Mutating a minibinder against ribosomal protein bS6

The starting design was a helical minibinder of 74 residues, lying with its first helix across the beta sheet of bS6, a protein of the bacterial small ribosomal subunit. All structures and outcomes here are a model's predictions, not measurements, and real binding may differ.

Target sequence: MRTYETVVILHPDLIGDELTAQIDKLKGYLEGEQAEILNIDNWGSRKLAYLVRKQPRGTFVLYIYQAPAAAIAEFERRLRIEDSVLKFQTVQLEKGYQAPAEPVAEESEEETASPVAETETAEGEATA

Starting binder: SEEERRTLAEARRIARAFRRHIEFFRNLMSPEDFKEAERLVEEFEKNENDVEIAKRLVEFMGREVRVDKFMFNQ

Predicted structure:
Amino acid sequence: MRTYETVVILHPDLIGDELTAQIDKLKGYLEGEQAEILNIDNWGSRKLAYLVRKQPRGTFVLYIYQAPAAAIAEFERRLRIEDSVLKFQTVQLEKGYQAPAEPVAEESEEETASPVAETETAEGEATA
Amino acid sequence: SEEERRTLAEARRIARAFRRHIEFFRNLMSPEDFKEAERLVEEFEKNENDVEIAKRLVEFMGREVRVDKFMFNQ
């Protein structure tokens, strides 16, 4: 199992409920390949640099998920068949996606690089 | 505030995803959108605690927004 991120460009005419349904449909494709969805980001409709499948715009949606490598080929095959999918790209996240399941305070230990601690209760230093 | 922390975290996710697919976005986003996205990401990365920049990045890239509203100036 590895972590992947797929950017999908959806047809710009998909809006509202139709867009939500298509996003859920593609999510179902991943789940059908036993993928675990970590996040789905909808980046909205944007102008494209070139016509892609005759469209000057597309809606960018990002899927982050964990899946076996074989699932990628099947997912991309399904994406290629979808009329609403203009283009896509999958990358593998080598370091993986940080799952919050373990450390609730993953930013806490060293985050206070500007040591808030200890400095002798600071303010009172002049009059302490 | 929790909402501000959420916005900062979302902006960070967006910035990282943008960089992971930067060539894809460069080739497919309009040059204007790509330049603006790149600018906002760079500004956010220089000051990750700046909620104003994070909000602008999130709005422009939009987890659920169609930020193309203020890009209607043709």

On that helix, Phe24, Phe25 and Leu28 covered a largely hydrophobic patch around target Val7, Ile9 and Phe60. Binder Ile14 and Ala17 rested on target Trp43, and binder His21 hydrogen bonded to target Glu5 and Gln89. The backbones of binder Leu28 and Ser30 paired with those of target Ala49 and Lys47, respectively.

Round 1 changed the binder's phenylalanine 24 to leucine, phenylalanine 25 to tyrosine and leucine 28 to histidine, and the variant was far less likely to bind, by the model. It could not be placed reliably on the target. Three central hydrophobic side chains had become smaller or more polar at once, so none could be blamed alone.

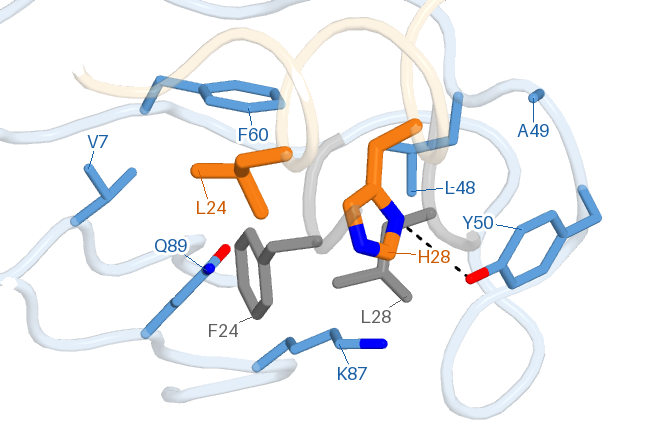
Leucine 28 to histidine and phenylalanine 24 to leucine, with old side chains gray, new ones orange and target residues, including Val7, Tyr50 and Lys87, blue. Only one of the repeated predictions is pictured each time, with dashes for its possible hydrogen bonds; the text counts only contacts that most of the models share.

Round 2 tried phenylalanine 25 to tyrosine alone, which underperformed the starting design in silico. The ring still met target Val7, Trp43 and Phe60, but the binder shifted and its His21 lost the hydrogen bond to target Gln89. A hydroxyl was probably awkward to accommodate among such nonpolar neighbours.

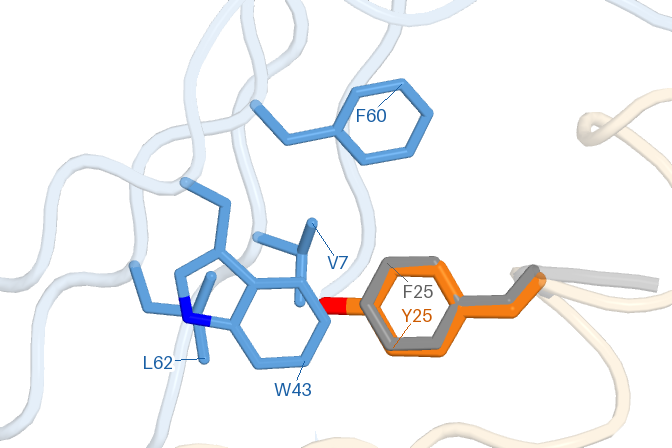
Phenylalanine 25 to tyrosine, among target Val7, Trp43, Phe60 and Leu62.

Round 3 combined phenylalanine 25 to tryptophan, leucine 28 to glutamine, proline 31 to tryptophan and glutamate 64 to threonine, and binding was predicted to be weaker. Binder Gln28 gained a hydrogen bond to target Tyr50, but Trp25 lost target Val7, and His21 again let go of target Gln89. The larger ring may have fitted poorly. The other two positions were peripheral.

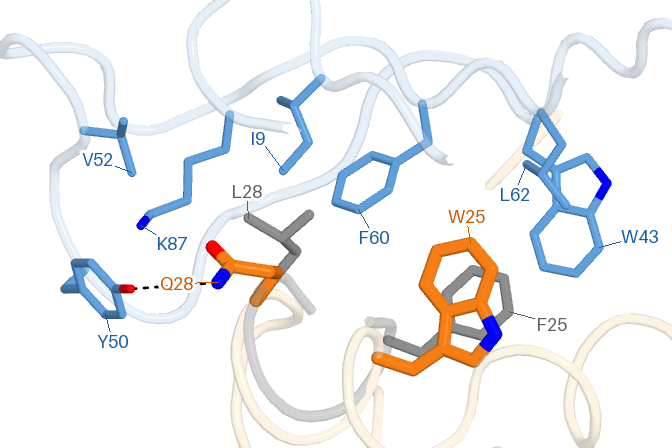
Leucine 28 to glutamine and phenylalanine 25 to tryptophan near target Trp43 and Tyr50, with the old binder superposed on the new pose.

In round 4, isoleucine 14 to valine and arginine 63 to glutamate left predicted binding about level, so the starting design stayed. The shorter Val14 still reached target Trp43, while position 63 went from grazing that residue to grazing target Arg46. A new salt bridge from binder Asp33 to that arginine brought no net benefit.

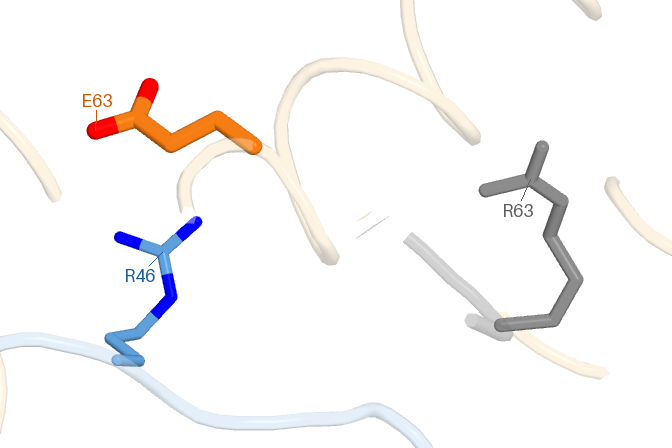
Arginine 63 to glutamate beside target Arg46, with the old binder superposed on the new pose.

Round 5 changed leucine 28 to tyrosine, which outperformed the start in silico and became the working design. Tyr28 kept the leucine's contacts with target Ile9, Lys87 and Ala49 and extended to target Tyr50 and Val52. Binder Phe24 also settled against target Phe60 and Lys87. The longer aromatic side chain seemed to bridge the sheet and the adjoining loop.

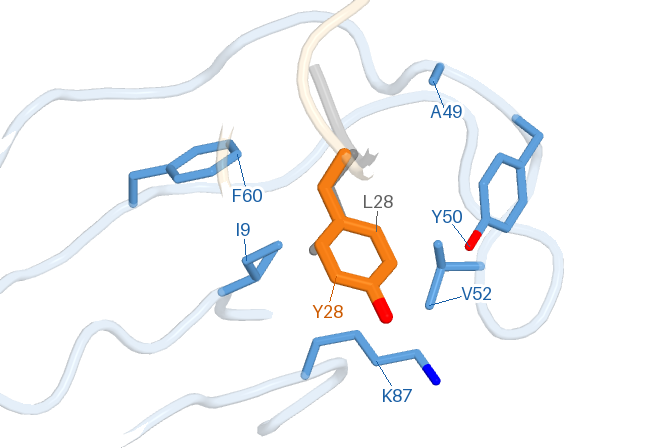
Leucine 28 to tyrosine, with target Ile9, Tyr50, Val52 and Lys87.

Round 6 paired alanine 9 to glutamate with tyrosine 28 to leucine and was inferior by the score. Position 9 had no lasting contact either way. Leu28 touched target Tyr50 but fell short of Val52, and binder Phe24 lost target Phe60, making removal of the tyrosine the likelier cause.

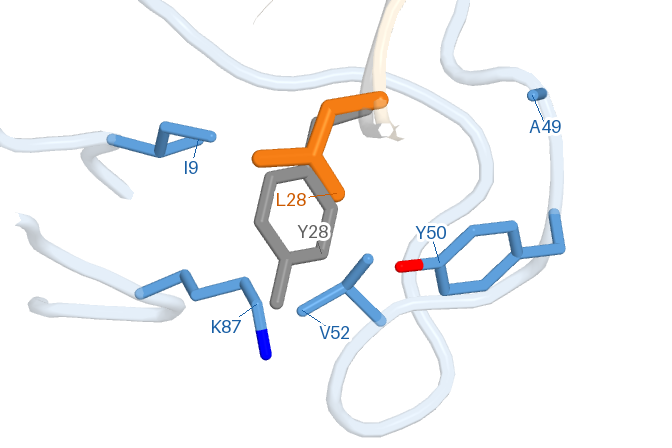
Tyrosine 28 to leucine, with target Ile9, Tyr50 and Val52.

With glutamate 2 to alanine and alanine 9 to tyrosine, the round 7 variant was predicted to bind more tightly and became the working design. Position 2 stayed clear of the interface, whereas Tyr9 found a new contact on target Pro100. Aromatic rings stack well on proline, which may explain the gain, though neither mutation was tested alone.

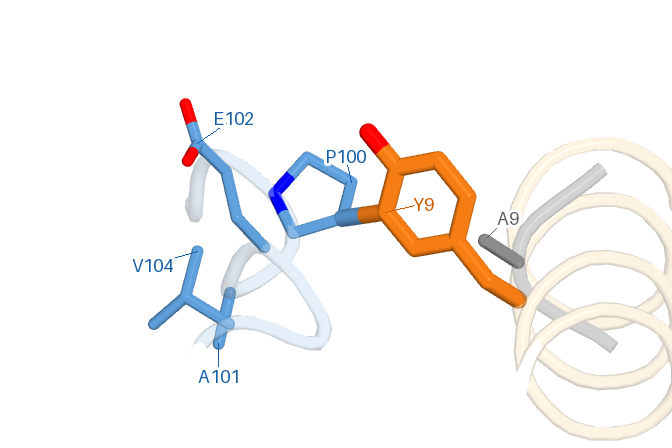
Alanine 9 to tyrosine, near target Pro100 and Val104.

Round 8 brought tyrosine 9 to glutamate, phenylalanine 24 to tyrosine, phenylalanine 25 to tryptophan and glycine 62 to glutamine, and was far inferior by the score. No dependable complex emerged. Enlarging both rings that had sat over target Val7 could have crowded the centre of the interface, although the other mutations may have contributed.

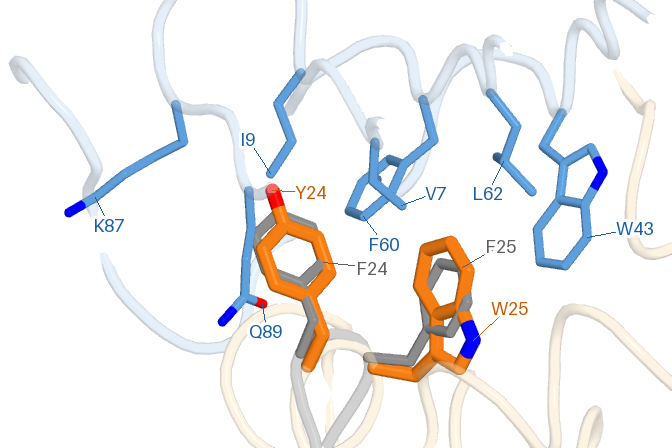
Phenylalanine 24 to tyrosine and phenylalanine 25 to tryptophan, with target Val7, Ile9, Trp43 and Phe60.

Round 9 changed arginine 5 to leucine, tyrosine 9 to phenylalanine, phenylalanine 24 to leucine and valine 67 to arginine, and predicted binding was much weaker. Phe9 held on to target Pro100, and positions 5 and 67 remained out of contact. Leu24, however, lost target Ile9, Lys87 and Phe88, and binder Phe25 lost target Val7. Leucine apparently covered too little of the sheet.

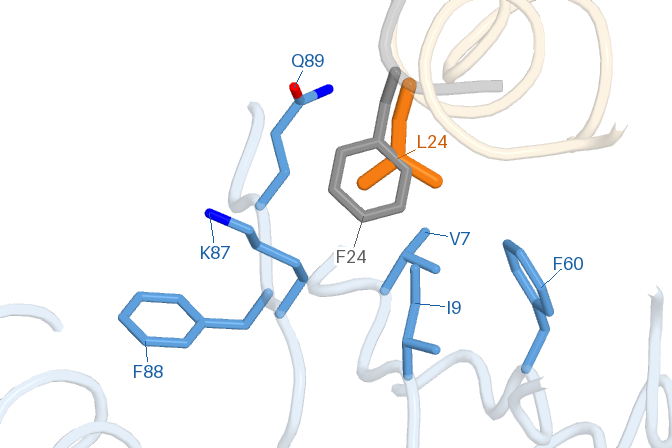
Phenylalanine 24 to leucine, with target Val7, Ile9, Lys87 and Phe88.

Serine 1 to glycine and valine 65 to tyrosine, in round 10, made little difference in silico and were not kept. Val65 had only brushed target Ser45, and neither new residue engaged the target.

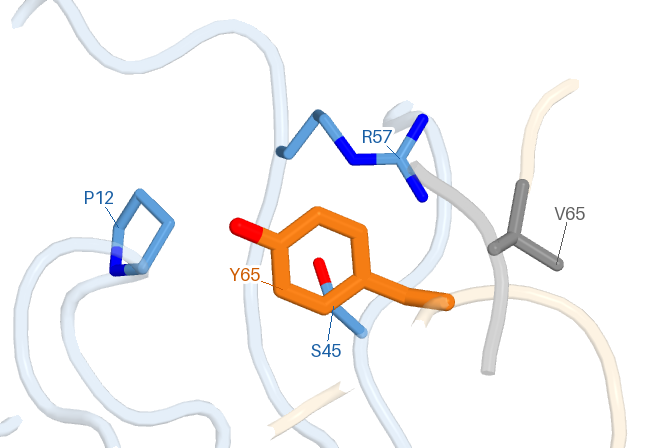
Valine 65 to tyrosine, with target Pro12, Ser45 and Arg57.

Round 11 combined tyrosine 9 to glutamate, arginine 16 to lysine, arginine 20 to asparagine and alanine 37 to isoleucine. This variant was more likely to bind, by the model, and all four were carried forward. Position 20 traded a salt bridge with target Glu5 for a hydrogen bond, still lying against target Leu93. The other three new residues made no lasting contact, so position 9 gave up target Pro100. In the shifted pose, binder Met29 reached target Trp43, binder Arg13 exchanged a salt bridge with target Asp41 for packing against target Tyr97, and binder Phe24 lost target Phe60. These mixed changes singled out no one cause.

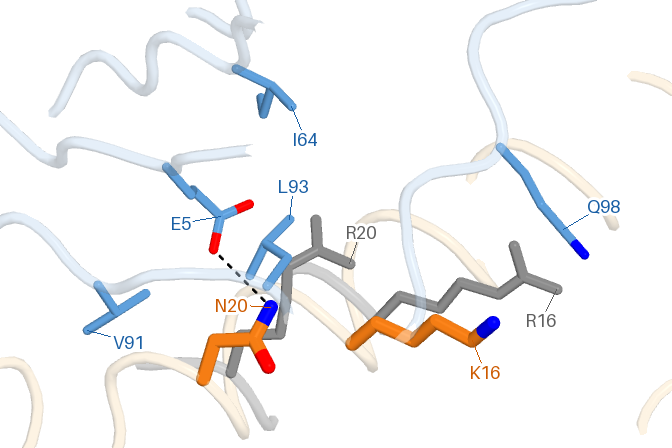
Arginine 20 to asparagine and arginine 16 to lysine, with target Glu5, Leu93 and Gln98.

In round 12, arginine 13 to methionine and aspartate 33 to serine underperformed heavily in silico, leaving the binder's placement uncertain. Arg13 had lain along target Tyr97 and Pro100, and Asp33 had sat near target Arg46 and Lys47. Either charged residue may have helped orient the binder from its end of the interface.

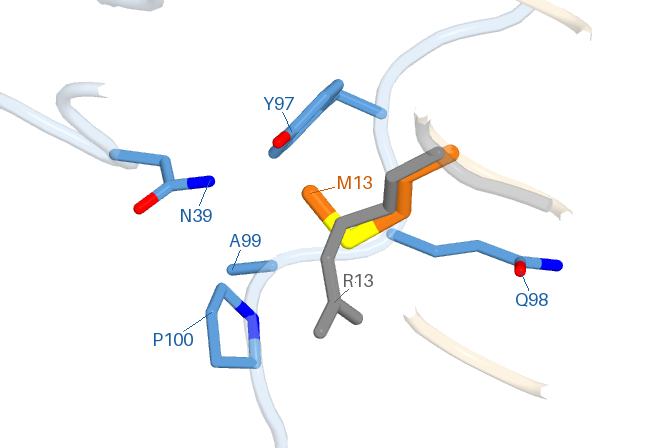
Arginine 13 to methionine near target Tyr97 and Pro100, with the variant superposed on the earlier pose.

Round 13 changed lysine 16 to glutamine, phenylalanine 24 to glutamine and phenylalanine 25 to tyrosine, and the model found binding far less likely. It gave no trustworthy pose. Lys16 had been free of the target, so the probable cost lay in bringing polar groups onto target Val7 and Ile9.

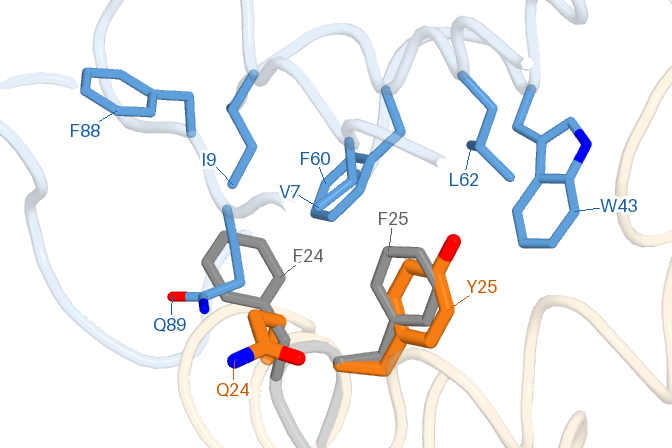
Phenylalanine 24 to glutamine and phenylalanine 25 to tyrosine, with target Val7, Ile9 and Trp43.

Round 14, glutamate 64 to aspartate with phenylalanine 70 to leucine, roughly tied by the score and was set aside. Unlike the glutamate, Asp64 hydrogen bonded to the backbone of target Ser45, but such a peripheral bond may only replace one to water. Position 70 stayed off the interface.

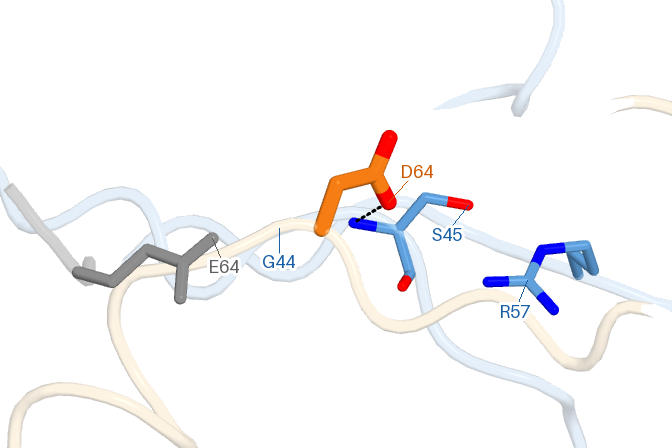
Glutamate 64 to aspartate near target Gly44, Ser45 and Arg57, with the old binder superposed on the new pose.

Round 15 introduced phenylalanine 18 to leucine, phenylalanine 24 to leucine, phenylalanine 25 to glutamate and serine 30 to glutamine, and the variant was predicted to bind far more weakly. There was no reliable complex to inspect. Burying a carboxylate where Phe25 had met target Val7, Trp43 and Phe60 would presumably be costly, especially with the neighbouring ring gone too.

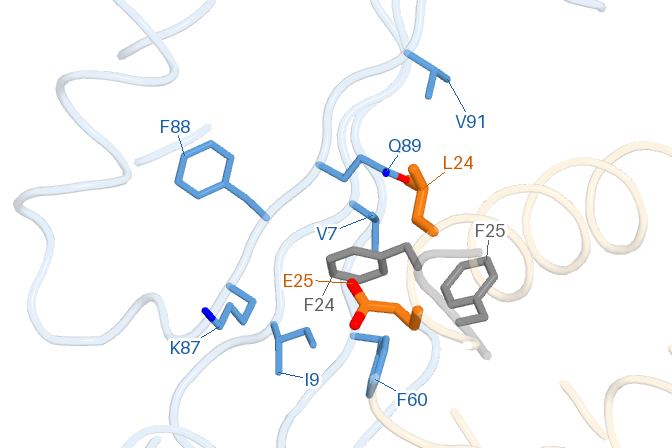
Phenylalanine 24 to leucine and phenylalanine 25 to glutamate near target Val7, Ile9 and Phe60, with the variant superposed on the earlier pose.

In round 16, serine 1 to glycine and phenylalanine 70 to leucine left the prediction essentially unchanged, and the working design stood. Both positions lay near the chain ends, without a stable partner on the target before or after.

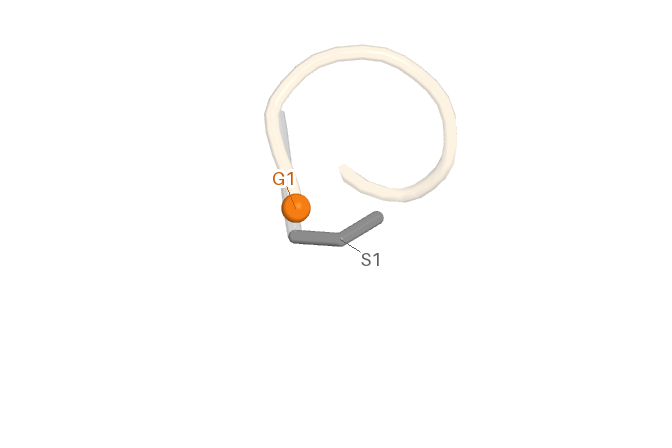
Serine 1 to glycine, with the old binder superposed on the new pose and no target residue near enough to draw.

Round 17 changed serine 30 to threonine, which was inferior by the score. Thr30 still touched target Lys47 but lost the backbone hydrogen bond to it. Binder Met29 left target Trp43, and binder Arg13 moved from target Tyr97 and Pro100 to target Asn39 and Asp41. Threonine's branched side chain may have disfavoured the loop shape needed for backbone pairing.

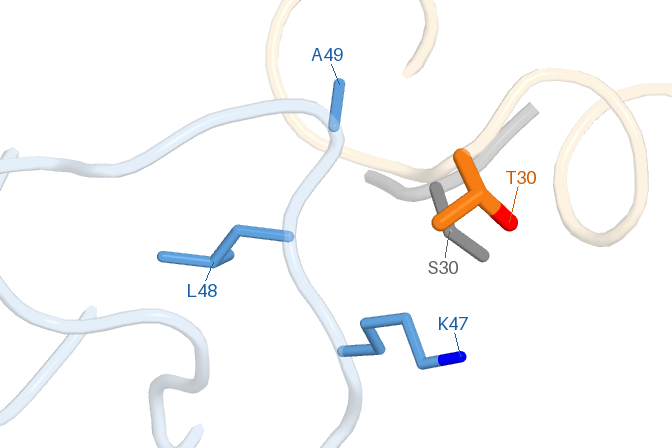
Serine 30 to threonine, beside target Lys47, Leu48 and Ala49.

Round 18 combined serine 1 to glycine, phenylalanine 60 to tyrosine and glutamate 64 to aspartate, and it outperformed the working design in silico and replaced it. Gly1 and Asp64 made no lasting contact. Binder position 60 lost its backbone hydrogen bond to target Arg46, but that arginine now formed a salt bridge with binder Asp33 and lay against binder Met61. The other two mutations had appeared in neutral rounds, which pointed to the tyrosine without isolating it.

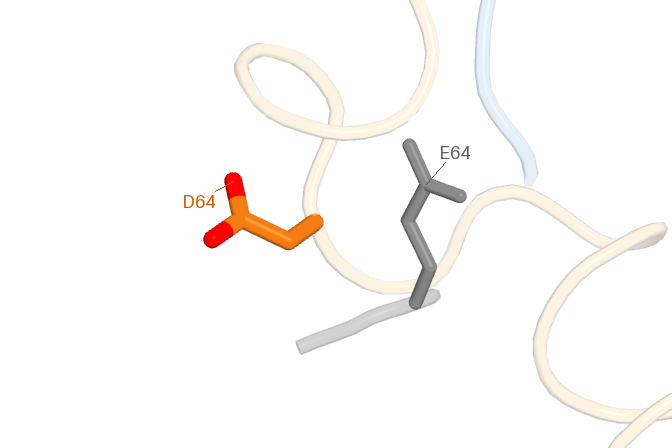
Glutamate 64 to aspartate, with the old binder superposed on the new pose and no target residue near enough to draw.

The round 18 design was the best overall and was far more likely to bind than the start, by the model, with a confidently predicted interface. Its new residues were Gly1, Ala2, Glu9, Lys16, Asn20, Tyr28, Ile37, Tyr60 and Asp64.

Final binder: GAEERRTLEEARRIAKAFRNHIEFFRNYMSPEDFKEIERLVEEFEKNENDVEIAKRLVEYMGRDVRVDKFMFNQ

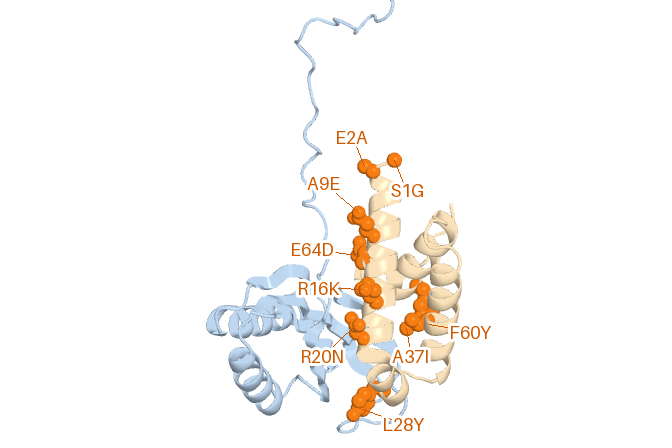
The final complex, with the target pale blue, the binder pale orange and side chains that differ from the start as orange spheres.

Against bS6, the predictions favoured a helix carrying phenylalanines at 24 and 25 over target Val7, Ile9, Trp43 and Phe60, and a tyrosine at 28 reaching target Tyr50 and Val52. In the best design, nonpolar binder residues at 14, 17, 29 and 61 surrounded target Trp43. Polar residues completed the interface: binder Asn20 and His21 bonded to target Glu5, binder Asp33 paired with target Arg46, and binder Arg13 lay along target Tyr97 and Pro100. Serine was preferred to threonine at 30, where the backbone bonded to target Lys47. The predictions argued against removing binder Arg13 and Asp33 together and, most consistently, against smaller, bulkier or more polar replacements for the two central phenylalanines, though most of those were tried alongside other mutations.